Q: An arginine sits on a helix of this target, with glutamates and greasy side chains for neighbours. The target is a Post-SET domain-containing protein from an Actinomycetes bacterium, possibly just one domain of it.

Target: MRERDRRVGENELLFREVNERVKEISDTFNFRMPQEDFICECGDESCTQRVRVSAEEYEQVRSRPTHFFVLPGHELPDVETVVRRLDRFFVVEKNEGEPAELAVAEDPRS

Starting nanobody: QVQLVESGGGLVQPGRSLRLSCAASGYGSRILFAAWYRQAPGKQRELVASIVLDSYIAYADSVKGRFTISRDNGKNTVYLQMNSLKPEDTAVYYCNVRISSYWGQGTQVTVSS

Predicted complex (target, then binder):
């Protein structure tokens, strides 16, 4: 139980870090496409699905260290709340307390 | 602490092939992201290829169709297969597996007749 919860939490933060590298690569190659393929940030190891997110949408999510984007239905209601719903993805905010504190502490932009 | 060791470089004639390897040690998690960069003398380091989760693979336009990035699931090793090498590919090649990971010494690739 605790080991699985720890791995899921670690994966969520790792997937955010990976998406930051995807964004850096996109910027480096000067892509002109309106949207990019990112990884769903739900942290489920079996989720390999891509989420199409515009550069503007991505930066809005990253501007808040407690915000993540996930495919619809991939949210974890015990630790996060959906704050924006789009057809392509939901934006979630980690609940106050330990979930939010961990997301802030591991923020790749801080 | 993660350490990265690049190998497989050398001096080759145009049109030939090389396979670069990047071994990561001290890395506790699976490699989910990896990238190859290169830097020629007097130039900025540039991204050459990247791979995410074996499914997101991207290449610089200058190498697309000639280079292939891959990784070995069980060995924490990333590869760059370089075919049809050109003099413009001459550079020191570096791998990277995390945003904040260290850089290795790189491996020199020289393509000249």
């Amino acid at each position: 139980m605790r080991e699985r919860d720890r791995r899921v939490g670690e994966n969520e933060l790792l997937f955010r870090e990976v998406n930051e590298r995807v964004k850096e690569i996109s910027d480096t190659f000067n892509f002109r496409m309106p949207q990019e393929d990112f990884i769903c940030e739900c942290g489920d190891e079996s989720c390999t699905q891509r989420v199409r997110v515009s550069a503007e949408e991505y930066e809005q999510v990253r501007s808040r260290p407690t915000h993540f984007f996930v495919l619809p239905g991939h949210e974890l209601p015990d630790v996060e709340t959906v704050v924006r719903r789009l057809d392509r993805f939901f934006v979630v905010e980690k609940n106050e307390g330990e979930p939010a504190e961990l997301a802030v502490a591991e923020d790749p932009r801080s | 602490q993660v350490q990265l060791v690049e190998s497989g470089g050398g001096l080759v004639q145009p049109g030939r092939s090389l396979r670069l390897s990047c071994a990561a040690s001290g890395y506790g998690s699976r490699i989910l992201f990896a990238a190859w960069y290169r830097q020629a003398p007097g130039k900025q380091r540039e991204l050459v290829a990247s791979i995410v989760l074996d499914s997101y693979i991207a290449y610089a336009d200058s190498v697309k169709g000639r280079f292939t990035i891959s990784r070995d699931n069980g060995k924490n090793t990333v590869y760059l297969q370089m075919n049809s090498l050109k003099p413009e590919d001459t550079a020191v090649y570096y791998c990277n597996v995390r945003i904040s990971s260290y850089w290795g010494q790189g491996t020199q690739v020289t393509v000249s007749s």

How should I read what follows?

A: All structures and binding effects come from a model, with nothing measured. That arginine is the target's R21, and nanobody numbering simply runs along the chain. Each step alters the parent, meaning the best binder so far.

Q: So if I introduce S55F+R98N+S100R, does predicted binding go down?

A: No, it goes up sharply, and this becomes the parent. The starting nanobody has no reliable placement. Now F55 in CDR2 lies against the target's D37, I39 and R50. In CDR3, N98 meets the target's L14, and R100 forms a salt bridge with E24 despite the nearby positive charge of R21. No single substitution can claim the gain.

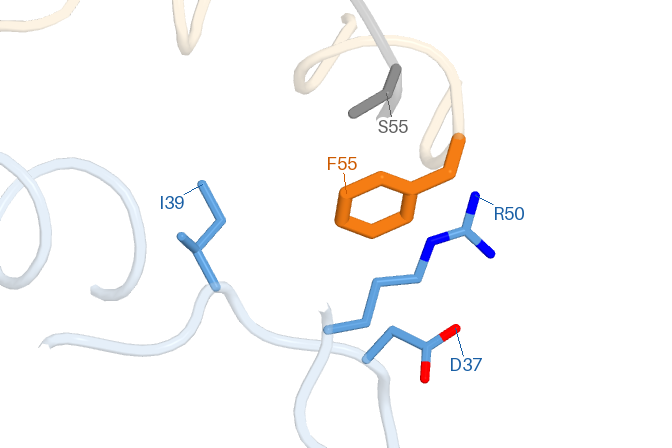
S55F beside target D37, I39 and R50, with the old side chain gray, the new one orange and target residues blue. In every panel, a dashed line is a polar contact in that particular model; only those that persist from model to model count as bonds in the text.

Q: Could you tell me whether F33I+Y59F improves predicted affinity?

A: No, it is about steady, so the parent stays. In CDR1, isoleucine keeps the phenylalanine's contact with target V18 and R21 but misses I25. Position 59 only grazes target F29 either way. The binder's Y37 loses its hydrogen bond to R21 at no evident cost.

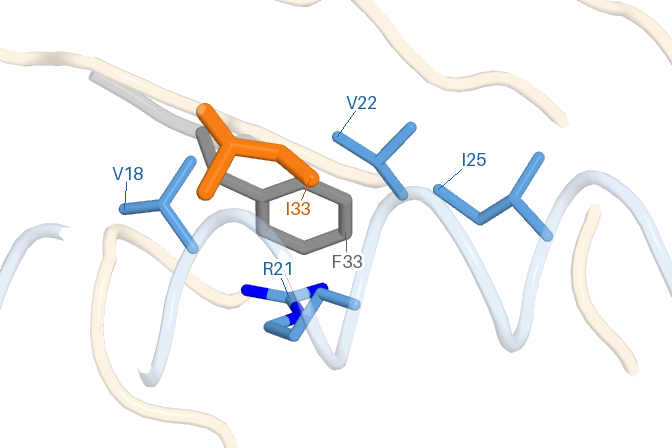
F33I with target V18, R21, V22 and I25.

Q: Is L32P+F33Y+N98T expected to increase affinity?

A: No; a large decrease is expected. P32 loses target F15, Y33 loses I25, and T98 leaves L14 to brush R21. The binder's N96 no longer hydrogen-bonds to R21, and R100 trades target E24 for E106. Thinner cover of the helix's greasy face may be responsible, but the blame is shared.

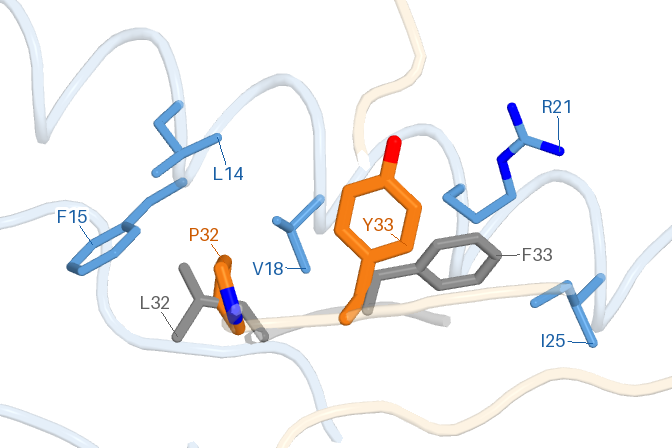
L32P and F33Y with target L14, F15, V18, R21 and I25.

Q: I'm curious whether L32I leaves the target bound more firmly than the parent does.

A: No, about as firmly in the model, so it is not kept. Isoleucine covers target L14, F15 and V18 just as leucine does, suggesting that this patch accepts either branching pattern.

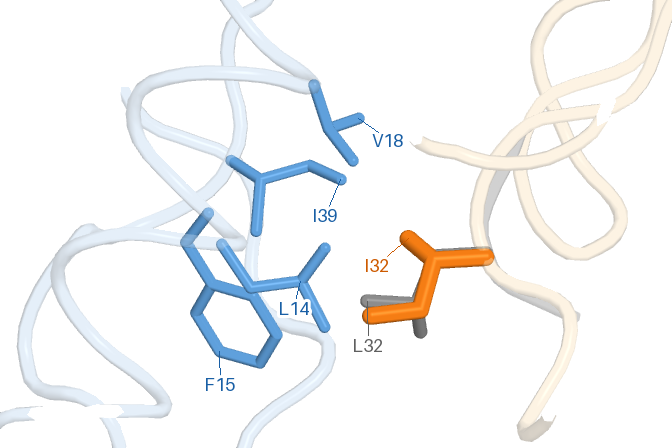
L32I with target L14, F15, V18 and I39.

Q: If I introduce F33W+R100E, does binding go down?

A: Yes, it is predicted to drop. W33 misses target I25, and E100 has no lasting partner where arginine paired with E24. The binder shifts, gaining some contacts but losing Y37's bond to R21 and framework L47's hold on I25 and F29. The larger ring or repulsion from E24 could each contribute.

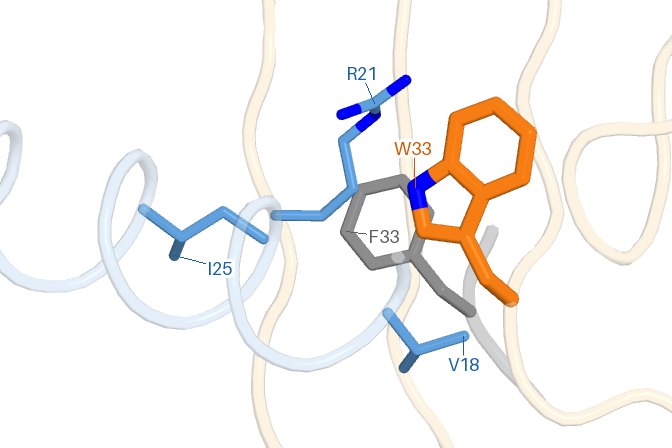
F33W with target V18, R21 and I25.

Q: Would A58I+Y59L+R100Y improve the affinity?

A: No, predicted affinity is about steady, and the parent stands. In CDR2, I58 adds target I25 to alanine's contact with F29, while the binder's S50 loses I25 and L59 drifts out of contact. Y100 rests against R21 in place of the E24 salt bridge, so that bridge looks replaceable.

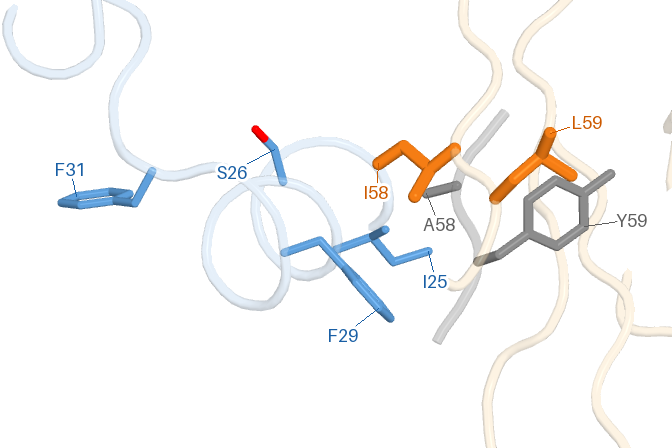
A58I and Y59L with target I25, S26, F29 and F31.

Q: Is S50G expected to increase affinity?

A: No; little change is expected, and serine stays. Lacking a side chain, this CDR2 position goes from resting on target I25 to skimming it, and R100's bridge to E24 lapses. Neither seems to contribute much here.

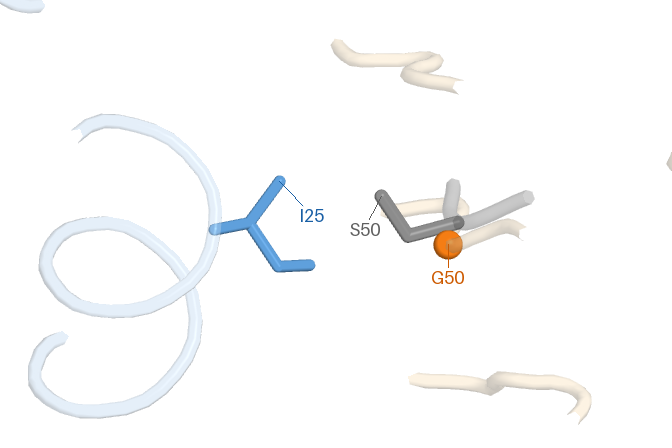
S50G with target I25.

Q: Does Y56R leave the target bound more firmly than the parent does?

A: Yes, more firmly by prediction, and it becomes the parent. This CDR2 arginine keeps tyrosine's contact with target V22 and F31, adding a salt bridge to E36 and a hydrogen bond to the D37 backbone. Its long stem probably suits the greasy surface while its charged tip reaches the acidic strand.

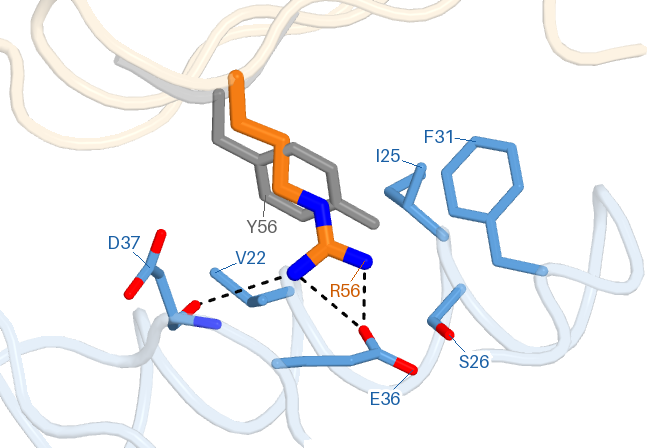
Y56R with target V22, F31, E36 and D37.

Q: So if I introduce L32V+F55I+A58V, does binding go down?

A: No, it holds roughly steady in the model, and none is kept. V32 falls short of target L14. I55 gives up D37 and I39 but stays against R50 and gains a backbone hydrogen bond to it. V58 adds I25, while the binder's S50 and V52 lose their helix contacts. Gains and losses may cancel.

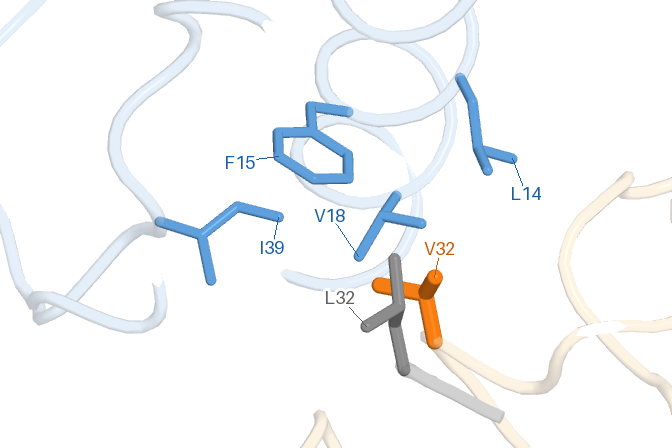
L32V with target L14, F15, V18 and I39.

Q: Can you tell me whether R30G+V52Y improves affinity?

A: No, computed affinity drops. G30 in CDR1 loses arginine's hydrogen bond to the target's E45 backbone. In CDR2, Y52 extends beyond V22 to V18 and I39, hydrogen-bonding to N19 and the I39 backbone. However, the binder's F33, R56 and N98 each lose a helix contact, so the ring may crowd its neighbours.

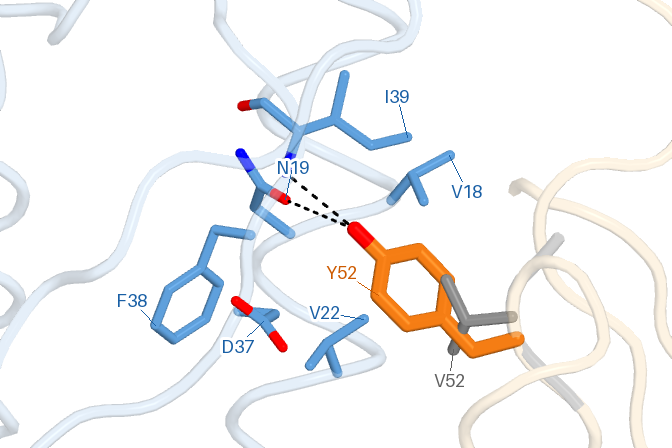
V52Y with target V18, N19, V22 and I39.

Q: Is Y27S+R100S expected to raise affinity?

A: No; no real change is expected, so the parent remains. S27 in CDR1 loses tyrosine's hydrogen bond to target E10. S100 still touches R21 and sheds both the E24 bridge and the like-charge encounter with R21, which perhaps offset each other.

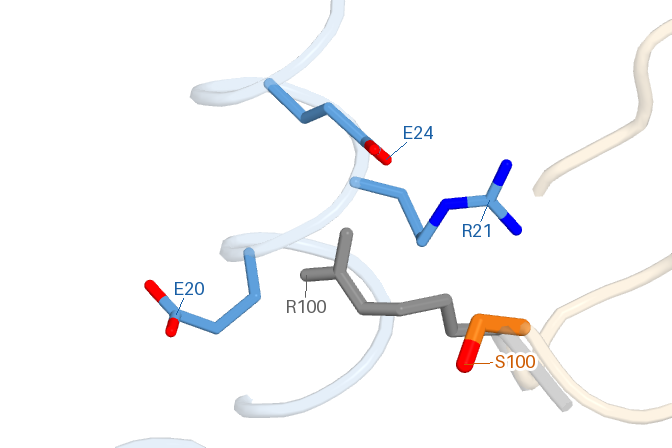
R100S with target E20, R21 and E24.

Q: I'd like to know whether R56H+N98W holds the target more firmly than the parent.

A: No, less firmly, the model says. H56 keeps none of arginine's contacts, including the E36 salt bridge. W98 only brushes target E17 and R21, whereas asparagine sat against L14 and V18. The loss fits arginine's earlier benefit at 56, though tryptophan may share the blame.

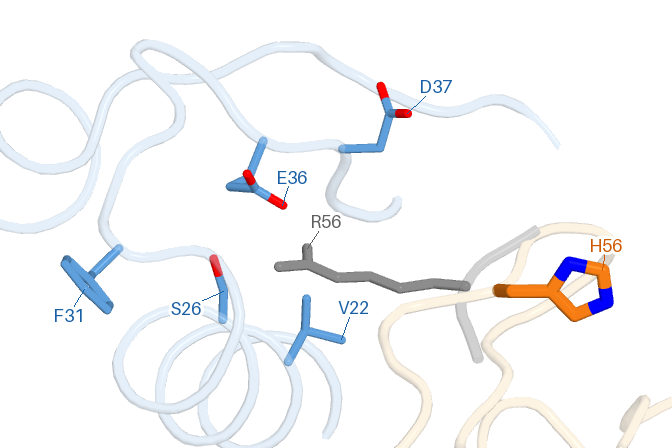
R56H with target V22, F31, E36 and D37.

Q: If I introduce N96K, does binding go down?

A: Yes, predicted binding drops. This CDR3 asparagine hydrogen-bonds to target R21, while lysine finds no stable partner. Y37 and R100 also lose R21, although R100 gains a bridge to E17. Lysine cannot accept a hydrogen bond from arginine and probably repels it.

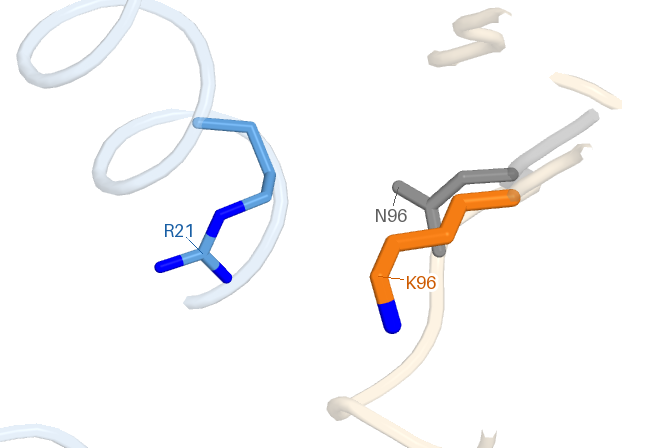
N96K with target R21.

Q: Does F33L improve the affinity?

A: No, modelled affinity is about steady, and phenylalanine stays. Leucine keeps target V18, R21 and I25 and adds V22. Together with the isoleucine result, this suggests that a medium hydrophobic side chain suffices without a ring.

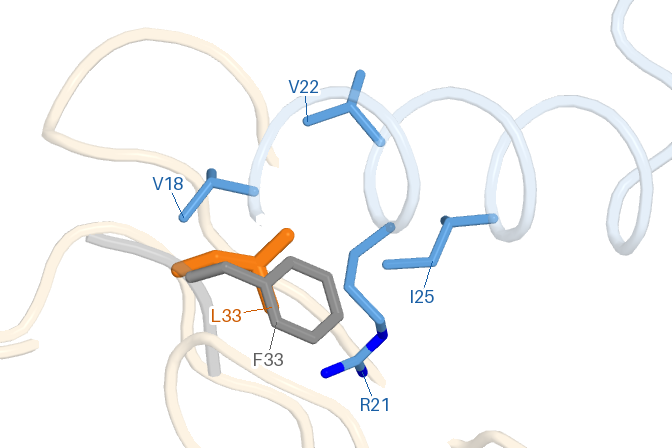
F33L with target V18, R21, V22 and I25.

Q: Is S50P+I99K expected to increase affinity?

A: Yes, an increase is expected, giving a new parent. P50 reaches target F29 as well as I25, and K99 in CDR3 lies along E17, whereas isoleucine only grazed R21. The binder's L47 loses I25 and R56 loses V22. Proline's nonpolar ring and lysine's charge both plausibly suit their surroundings, but their effects are not separated.

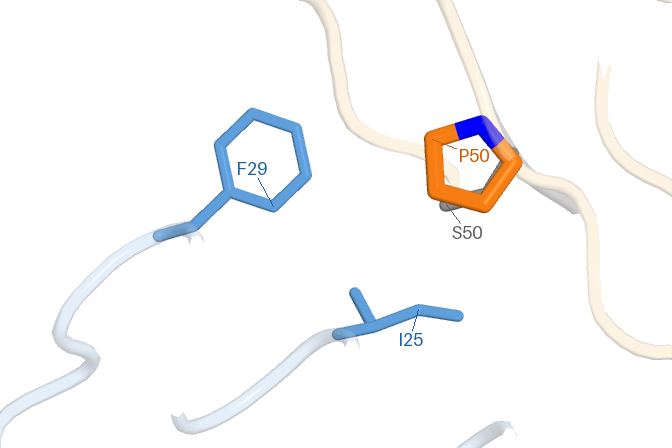
S50P with target I25 and F29.

Q: I'm curious whether L53I leaves the target bound more firmly than the parent does.

A: No, the prediction is less firmly. This CDR2 residue keeps target T48 and even adds I39, so the contacts do not explain the loss.

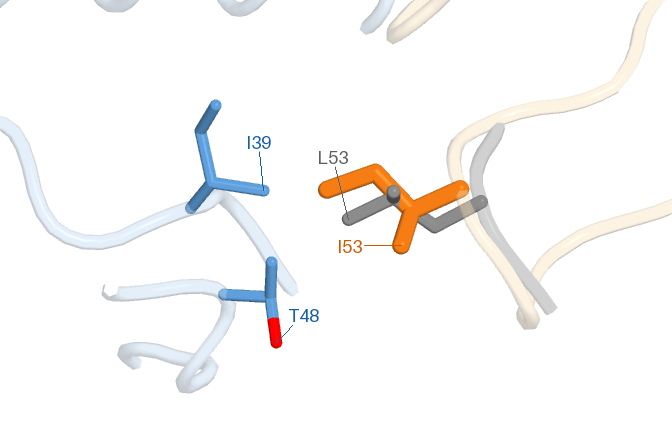
L53I with target I39 and T48.

Q: So if I introduce D54F, does binding go down?

A: Yes, it drops in the model. Neither aspartate nor phenylalanine makes lasting target contact from this CDR2 position, while the binder's F33 loses V18 and F55 loses I39. The ring may disturb the loop without finding a place to rest.

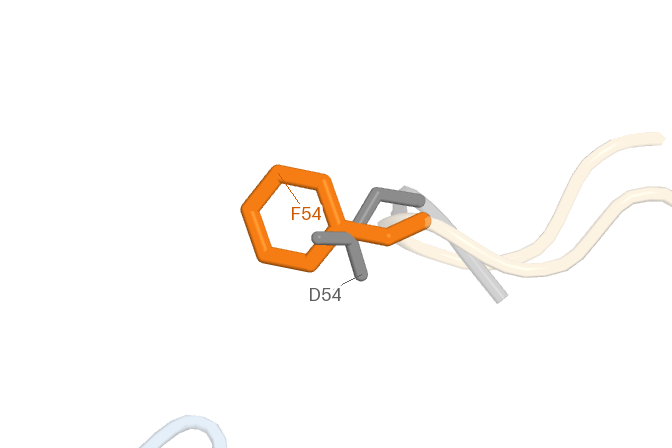
D54F, with no target residue near enough to draw.

Q: Could you tell me whether V52T+D54F improves affinity?

A: Yes, predicted affinity improves, and both are kept. T52 only skims target V22, which valine rested against. F54 now settles on D37, I39 and R50, taking over F55's place, and the binder's L32, A58 and K99 gain I39, F31 and L14 respectively. Since D54F alone does worse, threonine may let the loop rearrange to seat the ring, though V52T is never tried alone.

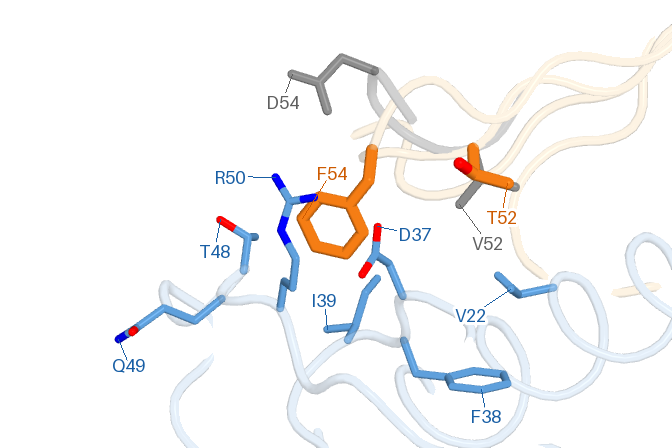
V52T and D54F with target V22, D37, I39 and R50, the old binder laid onto the new pose.

Q: Which design is best overall?

A: That last one, carrying S50P+V52T+D54F+S55F+Y56R+R98N+I99K+S100R. It has a confidently modelled interface and is predicted to bind far better than the start.

Final nanobody: QVQLVESGGGLVQPGRSLRLSCAASGYGSRILFAAWYRQAPGKQRELVAPITLFFRIAYADSVKGRFTISRDNGKNTVYLQMNSLKPEDTAVYYCNVNKRSYWGQGTQVTVSS

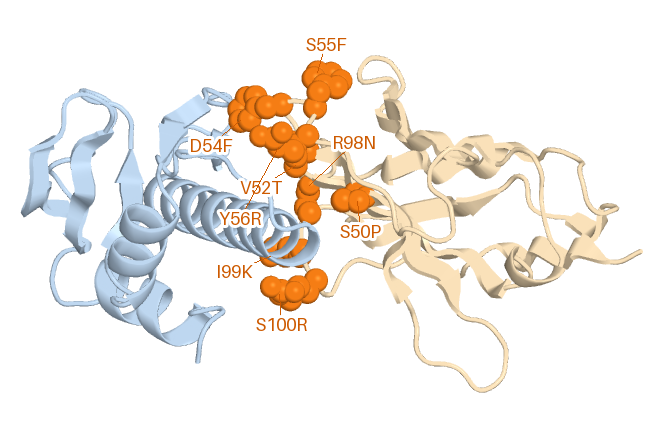
The final complex, target pale blue and binder pale orange, with side chains that differ from the start as orange spheres.

Q: What does this target want from a binder?

A: The predictions favor hydrophobic cover along the helix, with leucine or isoleucine at binder position 32 over target L14, F15 and V18, and phenylalanine or a medium aliphatic residue at 33 by R21 and I25. The binder's L47, P50 and A58 gather around target F29. On the strands, they favor L53 and a phenylalanine against D37, I39 and R50, supplied by position 54 when paired with T52.

Among polar contacts, they favor R56 reaching target E36 and a neutral hydrogen-bond acceptor, N96, facing R21. K99 by E17 belongs to a favorable pair, while position 100 tolerates arginine, tyrosine or serine.

They disfavor lysine at 96, isoleucine at 53 and D54F alone. Proline at 32, tyrosine or tryptophan at 33, tyrosine at 52, histidine at 56, threonine or tryptophan at 98, glycine at 30 and glutamate at 100 also warrant caution, though each appears only within a losing combination.